# A two-helix minibinder against ketol-acid reductoisomerase

The starting design is a 64-residue minibinder that lays two helices against the N-terminal Rossmann domain of ketol-acid reductoisomerase from Thermotoga neapolitana. All structures and outcomes here are computed predictions, with no binding measured.

Target sequence: MAVIYYDKDANLDLIKDKKIAIIGFGSQGHAHALNLKDSGLNVIVGLREGSKSWKKAEEQGLTVKTIEEAAKEADIIMILIPDEHQPEVYKKYIEKHLTEGKMLMFAHGFNVHYHQIIPPKNVDVTMIAPKSPGHIVRREYVEGRGVPALVAVYQDYTGKAKEIALAYAKGIGVTRAGVIET

Starting design: DEDMFEKIEAFFKLMMKSIRYVYDDYENKDDKDEKDEKKFIEDLLARIGGFLSFVKDMIIFHNQ

Computed backbone of the complex, before any changes:
Amino acid sequence: MAVIYYDKDANLDLIKDKKIAIIGFGSQGHAHALNLKDSGLNVIVGLREGSKSWKKAEEQGLTVKTIEEAAKEADIIMILIPDEHQPEVYKKYIEKHLTEGKMLMFAHGFNVHYHQIIPPKNVDVTMIAPKSPGHIVRREYVEGRGVPALVAVYQDYTGKAKEIALAYAKGIGVTRAGVIET
Amino acid sequence: DEDMFEKIEAFFKLMMKSIRYVYDDYENKDDKDEKDEKKFIEDLLARIGGFLSFVKDMIIFHNQ
């Protein structure tokens, strides 16, 4: 029988005092950042200086910093830039700031599965993958619903990786619809 | 594998529930126009695409 997590299975309090970096402000990045903010969580959007998205994110009330600054400050780092750019951005700006007990998160398993990104052993590594386009992830949240998602734990250093990933999933609203563990 | 098949079946049920919401939202709307129909079709196709993406992920992760 498949394990499915809902709102009752997730505890938002686990991340209420954590800083969450959303790296990228495309379709998924926009949805994650705004949903987490609306859930009362501490969100930093990490972008390149000069990004067209910088001003757009600030106009929506979001705190924006460079990718490196966001990675340095955050406890949880969600990478939402295109898969083909993730290894370079990770190596240049994120890897050096993955200190003990932080969490690295993905919305797709490609780079971790194919070892294009190999994180340090002293961090949690998880995936929360909503199975809808970002504008639907945002719209469903605003309307009081959610979209189904996957959760995966690639590396559990703290012993709480799944609980923290599910708290994040609740913060973006996908536990309203169901999160399947892979 | 039986575990993978059970996960695919479970996700299919979740997606069918989501599709039901899309259908009911469209069906209950008064004075539907071409814009409403286009939105309904796009929302439906997005959910079908999400299911296919899930099946792909399950096959990749299970063969690891």

On helix 1, binder Phe11 and Leu14 cover a nonpolar patch formed by target Pro148 and Ile180. Helix 2 sets Phe54 against target Leu150 and Ile180, while its Asp43, Arg47 and Asp57 form salt bridges with target Arg139, Glu140 and Lys131, respectively. Each round makes one swap in the running best, initially this design.

## The contact faces of both helices

What does F11I do, given that binder Phe11 rests against target Lys131, Pro148 and Ile180?

Predicted affinity falls, and the swap is dropped. The binder can no longer be placed reliably, so its new contacts are unknown. Isoleucine branches close to the backbone and may fit this spot poorly.

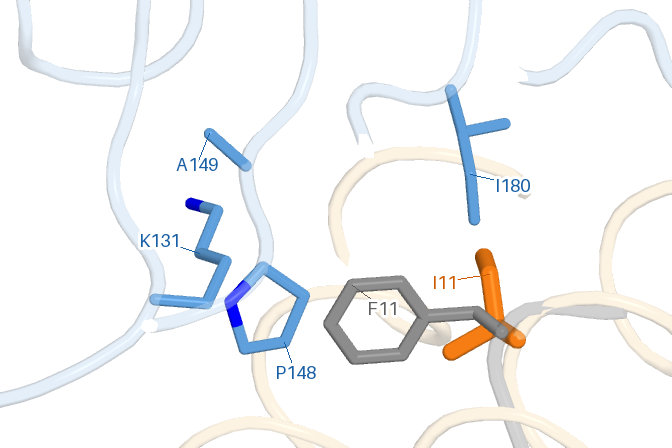
F11I is shown with the old side chain in gray, the new one in orange, and target Lys131, Pro148 and Ile180 in blue. Only one of the repeated predictions is pictured each time, with dashes for its possible hydrogen bonds; the text follows the consensus of the predictions, so the two can differ.

Binder Lys7 only grazes target Ala2, Ile180, Glu181 and Thr182. How does K7Y fare?

Predicted binding is essentially unchanged, so lysine stays. The tyrosine lies against target Ala2 and Ile180, and contacts appear elsewhere, including binder Ala46 with target Ile136, but they bring no net benefit.

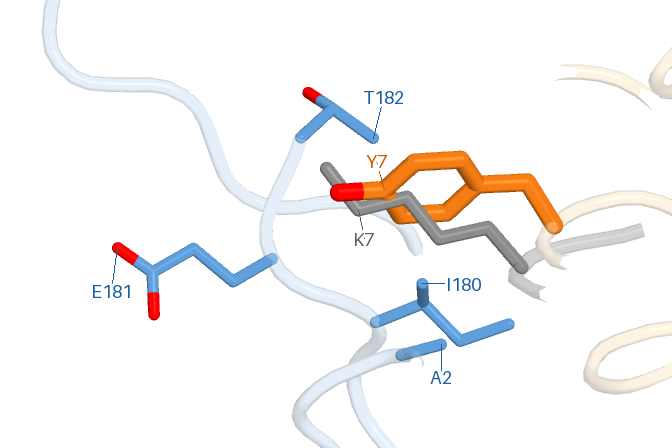
K7Y is shown beside target Ala2, Ile180, Glu181 and Thr182.

Late in helix 2, binder Phe61 touches target Met127 and Tyr154. What follows from F61E?

Computed binding holds about level, and the swap is not kept. The glutamate merely brushes target Thr182, which suggests that the ring's contacts contribute little.

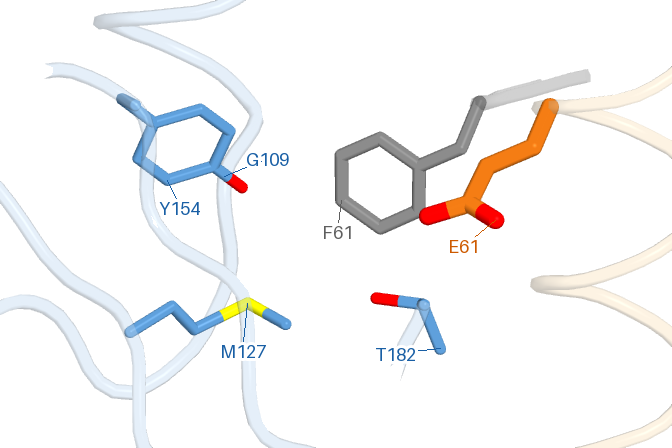
F61E appears with target Gly109, Met127, Tyr154 and Thr182.

What about D57G, where binder Asp57 pairs with target Lys131 and leans on Leu150?

Predicted affinity hardly moves, and Asp57 remains. Glycine makes no lasting contact, while binder Phe61 and Gln64 pick up target Gly109 and Tyr114, respectively. Either the salt bridge is worth little or these contacts offset its loss.

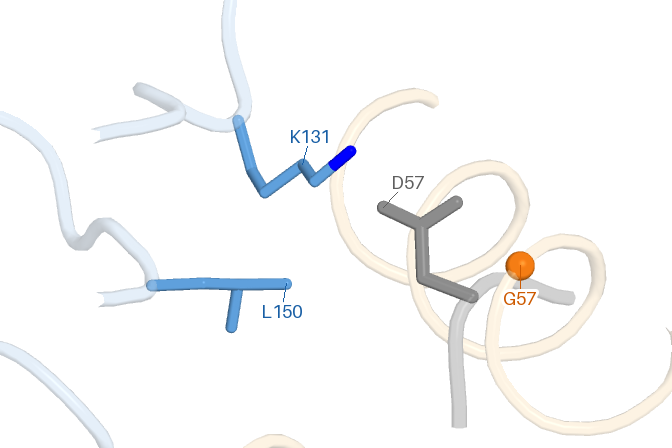
D57G is drawn next to target Lys131 and Leu150.

Binder Gly50, midway along helix 2, is just within reach of target Lys131. What happens with G50Y?

Predicted binding is reduced, so glycine stays. No dependable bound arrangement emerges. A plausible reason is that the helix passes too close to the target here to admit a ring.

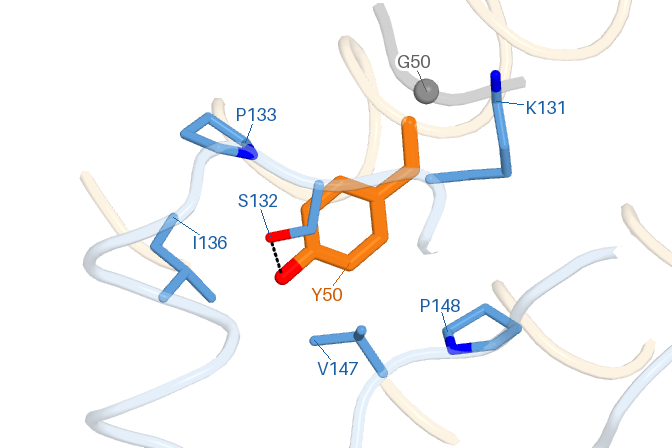
G50Y is shown among target Lys131, Ser132, Pro133, Ile136, Val147 and Pro148.

## Along helix 1

Binder Ser18 has no consistent contact with the target. What is the effect of S18Q?

Predicted affinity rises sharply, and this design becomes the running best. Gln18 hydrogen-bonds to the backbone of target Gly146 and lies against Pro148. Binder Lys7 also settles onto target Ile180, and binder Met58 onto Leu150. The longer side chain probably spans a gap that serine cannot, anchoring the helix to this target loop.

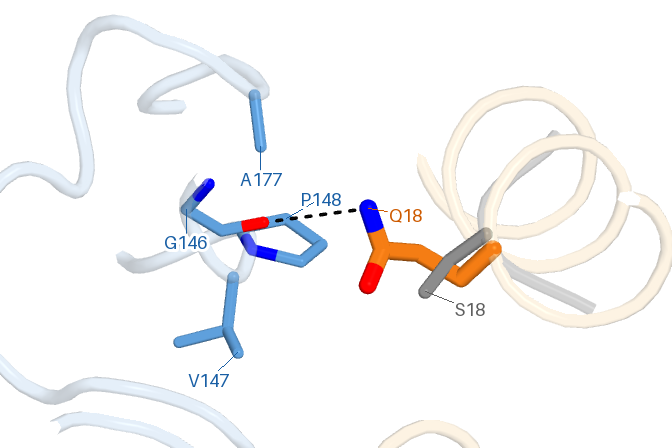
S18Q appears with target Gly146, Val147, Pro148 and Ala177.

With Gln18 in place, binder Phe11 still meets target Lys131, Pro148 and Ile180. How does F11M compare?

Computed binding goes up, and the swap is carried forward. Met11 keeps Pro148 and Ile180, while binder Met15 gains contact with target Lys131 and Pro148, and binder Phe54 with Lys131. In exchange, binder Lys7, Leu14 and Met58 lose contacts with the target's Glu181 backbone, Ile4 and Leu150, respectively. Flexible, unbranched methionine may let the surfaces fit together in a way that neither phenylalanine nor isoleucine allows.

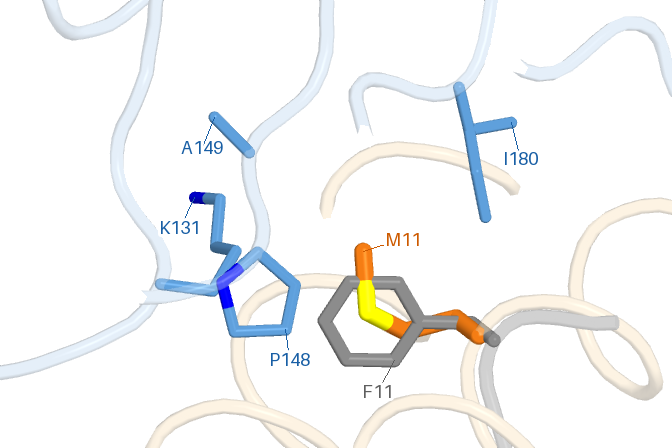
F11M is drawn beside target Lys131, Pro148, Ala149 and Ile180.

Binder Lys7 now lies along target Ile180. What does K7F do?

Predicted affinity falls, and lysine is retained. The ring touches target Ala2, Ile180 and Thr182, so the contacts do not explain the decline. Neither aromatic residue helps here, although tyrosine's round uses an earlier design.

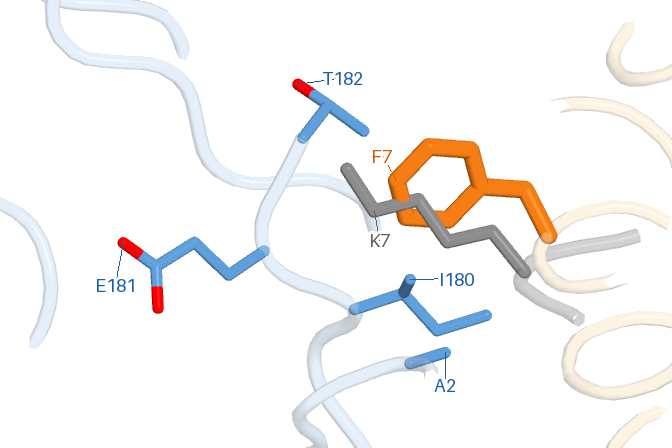
K7F is shown with target Ala2, Ile180, Glu181 and Thr182.

## The C-terminal end of helix 2

Binder His62 makes no lasting contact with the target. What comes of H62Y?

Predicted binding is improved, and Tyr62 joins Gln18 and Met11 in the running best. The tyrosine has no stable target partner either, leaving the gain unexplained by contacts. An effect on the binder's own fold is one possibility.

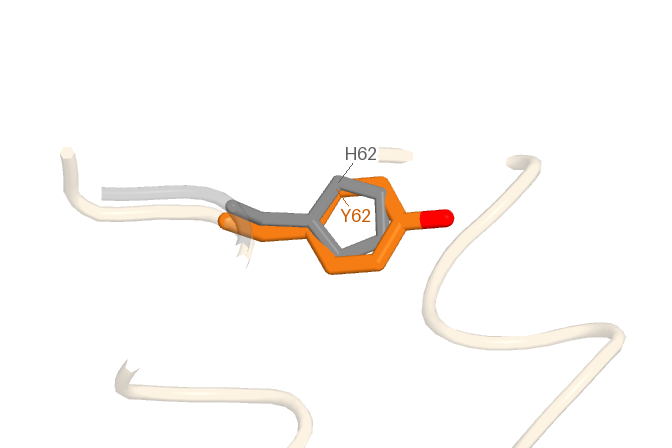
H62Y is shown with no target residue near enough to draw.

By this round, binder Phe61 has no regular partner on the target. How does F61I fare?

Computed binding stays much the same, and the swap is set aside. Ile61 skims target His113 and Thr182, and binder Ile60 gains contact with target Tyr114. Together with the glutamate result, this suggests a tolerant position.

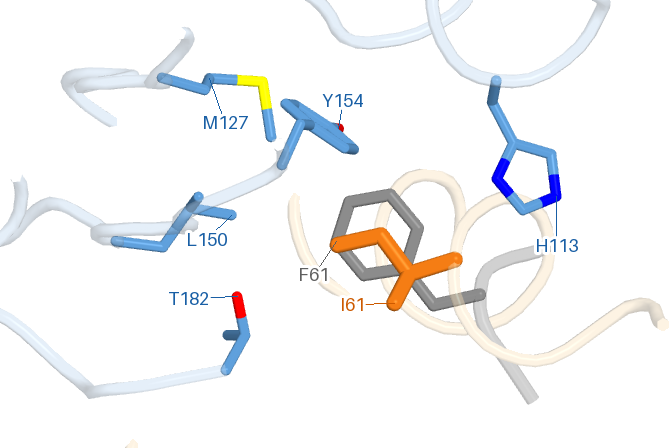
F61I appears with target His113, Met127, Leu150, Tyr154 and Thr182.

## The middle and start of helix 2

Binder Ser53 hydrogen-bonds to target Lys131. What does S53D change?

Predicted affinity is about the same, so serine stays. Asp53 forms a salt bridge with that lysine. Since binder Asp57 already pairs with it, another negative charge may add little.

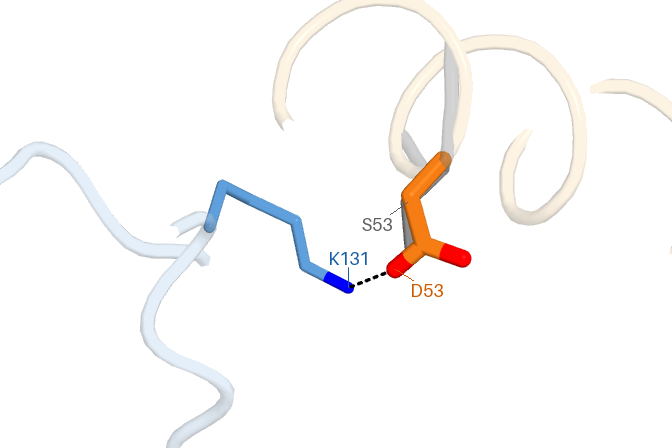
S53D is drawn next to target Lys131.

Binder Phe54 sits against target Lys131, Leu150 and Ile180. What happens with F54V?

Computed binding goes down, and Phe54 is kept. Valine reaches only Lys131. Binder Asp57 loses target Leu150 and binder Ile60 loses target His113, although binder Met58 regains Leu150. The smaller side chain probably leaves the nonpolar strand surface poorly covered.

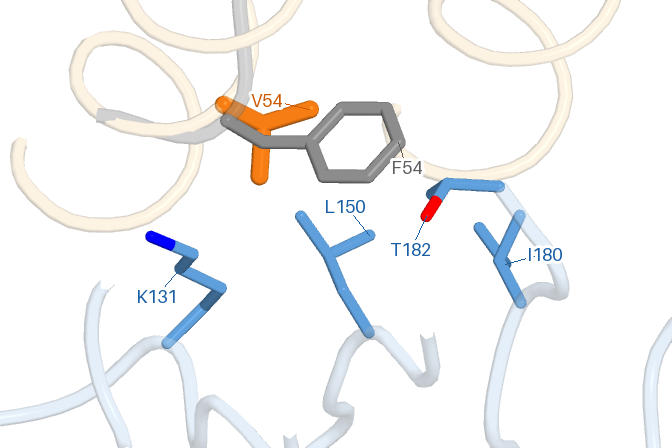
F54V is shown beside target Lys131, Leu150, Ile180 and Thr182.

Binder Arg47 pairs with target Glu140, touches Ile136 and lies near the similarly charged Arg139. Where does R47A lead?

Predicted binding is effectively unchanged, and arginine remains. Alanine holds no target contact, while binder Lys39 comes to rest against target Arg139. Relief of repulsion may balance the lost attraction.

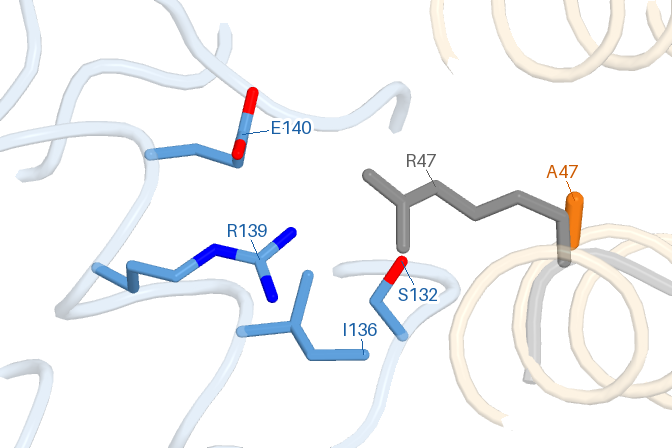
R47A appears with target Ser132, Ile136, Arg139 and Glu140.

Binder Glu42 does not consistently touch the target. What does E42N do?

Predicted affinity shows no clear shift, and the swap is not adopted. Asn42 also lacks a partner, so the charge here seems to matter little.

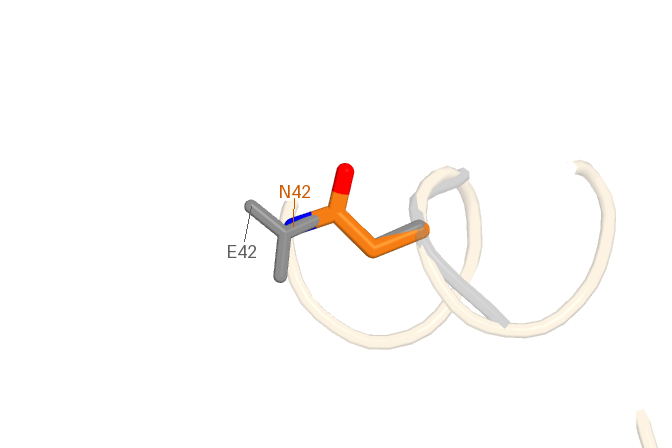
E42N is shown with no target residue in drawing range.

What is the effect of I41V, given that binder Ile41 has no persistent target contact?

Computed binding stays about level, leaving the running best as it is. Val41 does not engage the target either. Binder Ile60 loses touch with target His113, apparently at little cost.

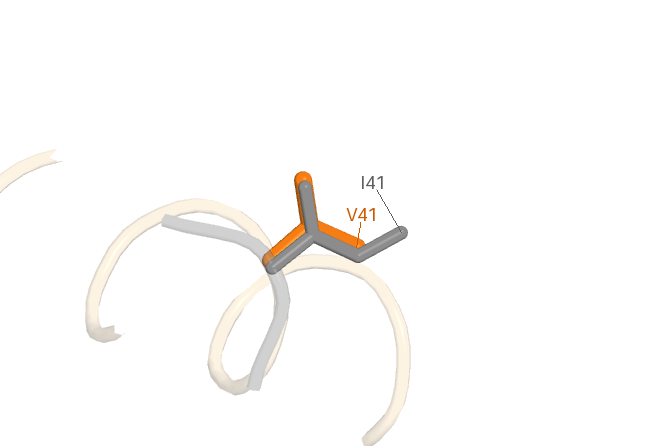
I41V is pictured with no target residue close enough to include.

## The whole interface

The overall best design is F11M+S18Q+H62Y. Its predicted binding is greatly improved over the start, and its interface is modelled with confidence.

Final design: DEDMFEKIEAMFKLMMKQIRYVYDDYENKDDKDEKDEKKFIEDLLARIGGFLSFVKDMIIFYNQ

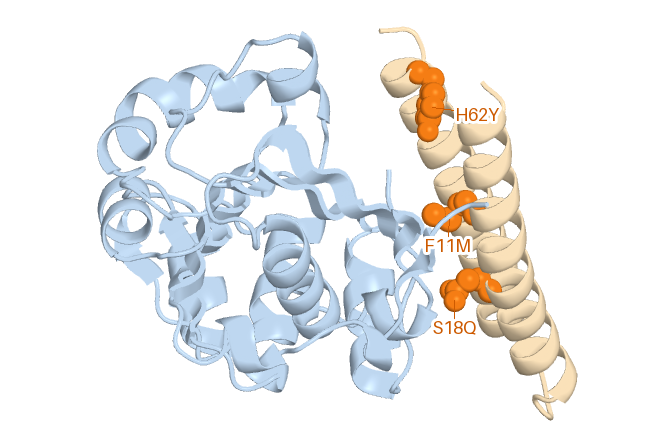
The final complex shows the target in pale blue, the binder in pale orange, and the side chains of F11M+S18Q+H62Y as orange spheres.

The predictions favor a binder that covers target Pro148, Leu150 and Ile180 with well-fitted nonpolar side chains: flexible methionine at binder position 11 and a large ring at 54, accompanied by the untested Leu14 and Met15. Beside this patch, they most strongly favor glutamine at 18, long enough to hydrogen-bond to the backbone of target Gly146. Tyrosine at 62 is also preferred, for unclear reasons.

Individual salt bridges to target Lys131 and Glu140 appear to matter less, and binder positions 41, 42 and 61 tolerate the swaps tried. The changes to avoid, on these predictions, are isoleucine at 11, a bulky ring in place of Gly50, a residue as small as valine at 54, and phenylalanine at 7.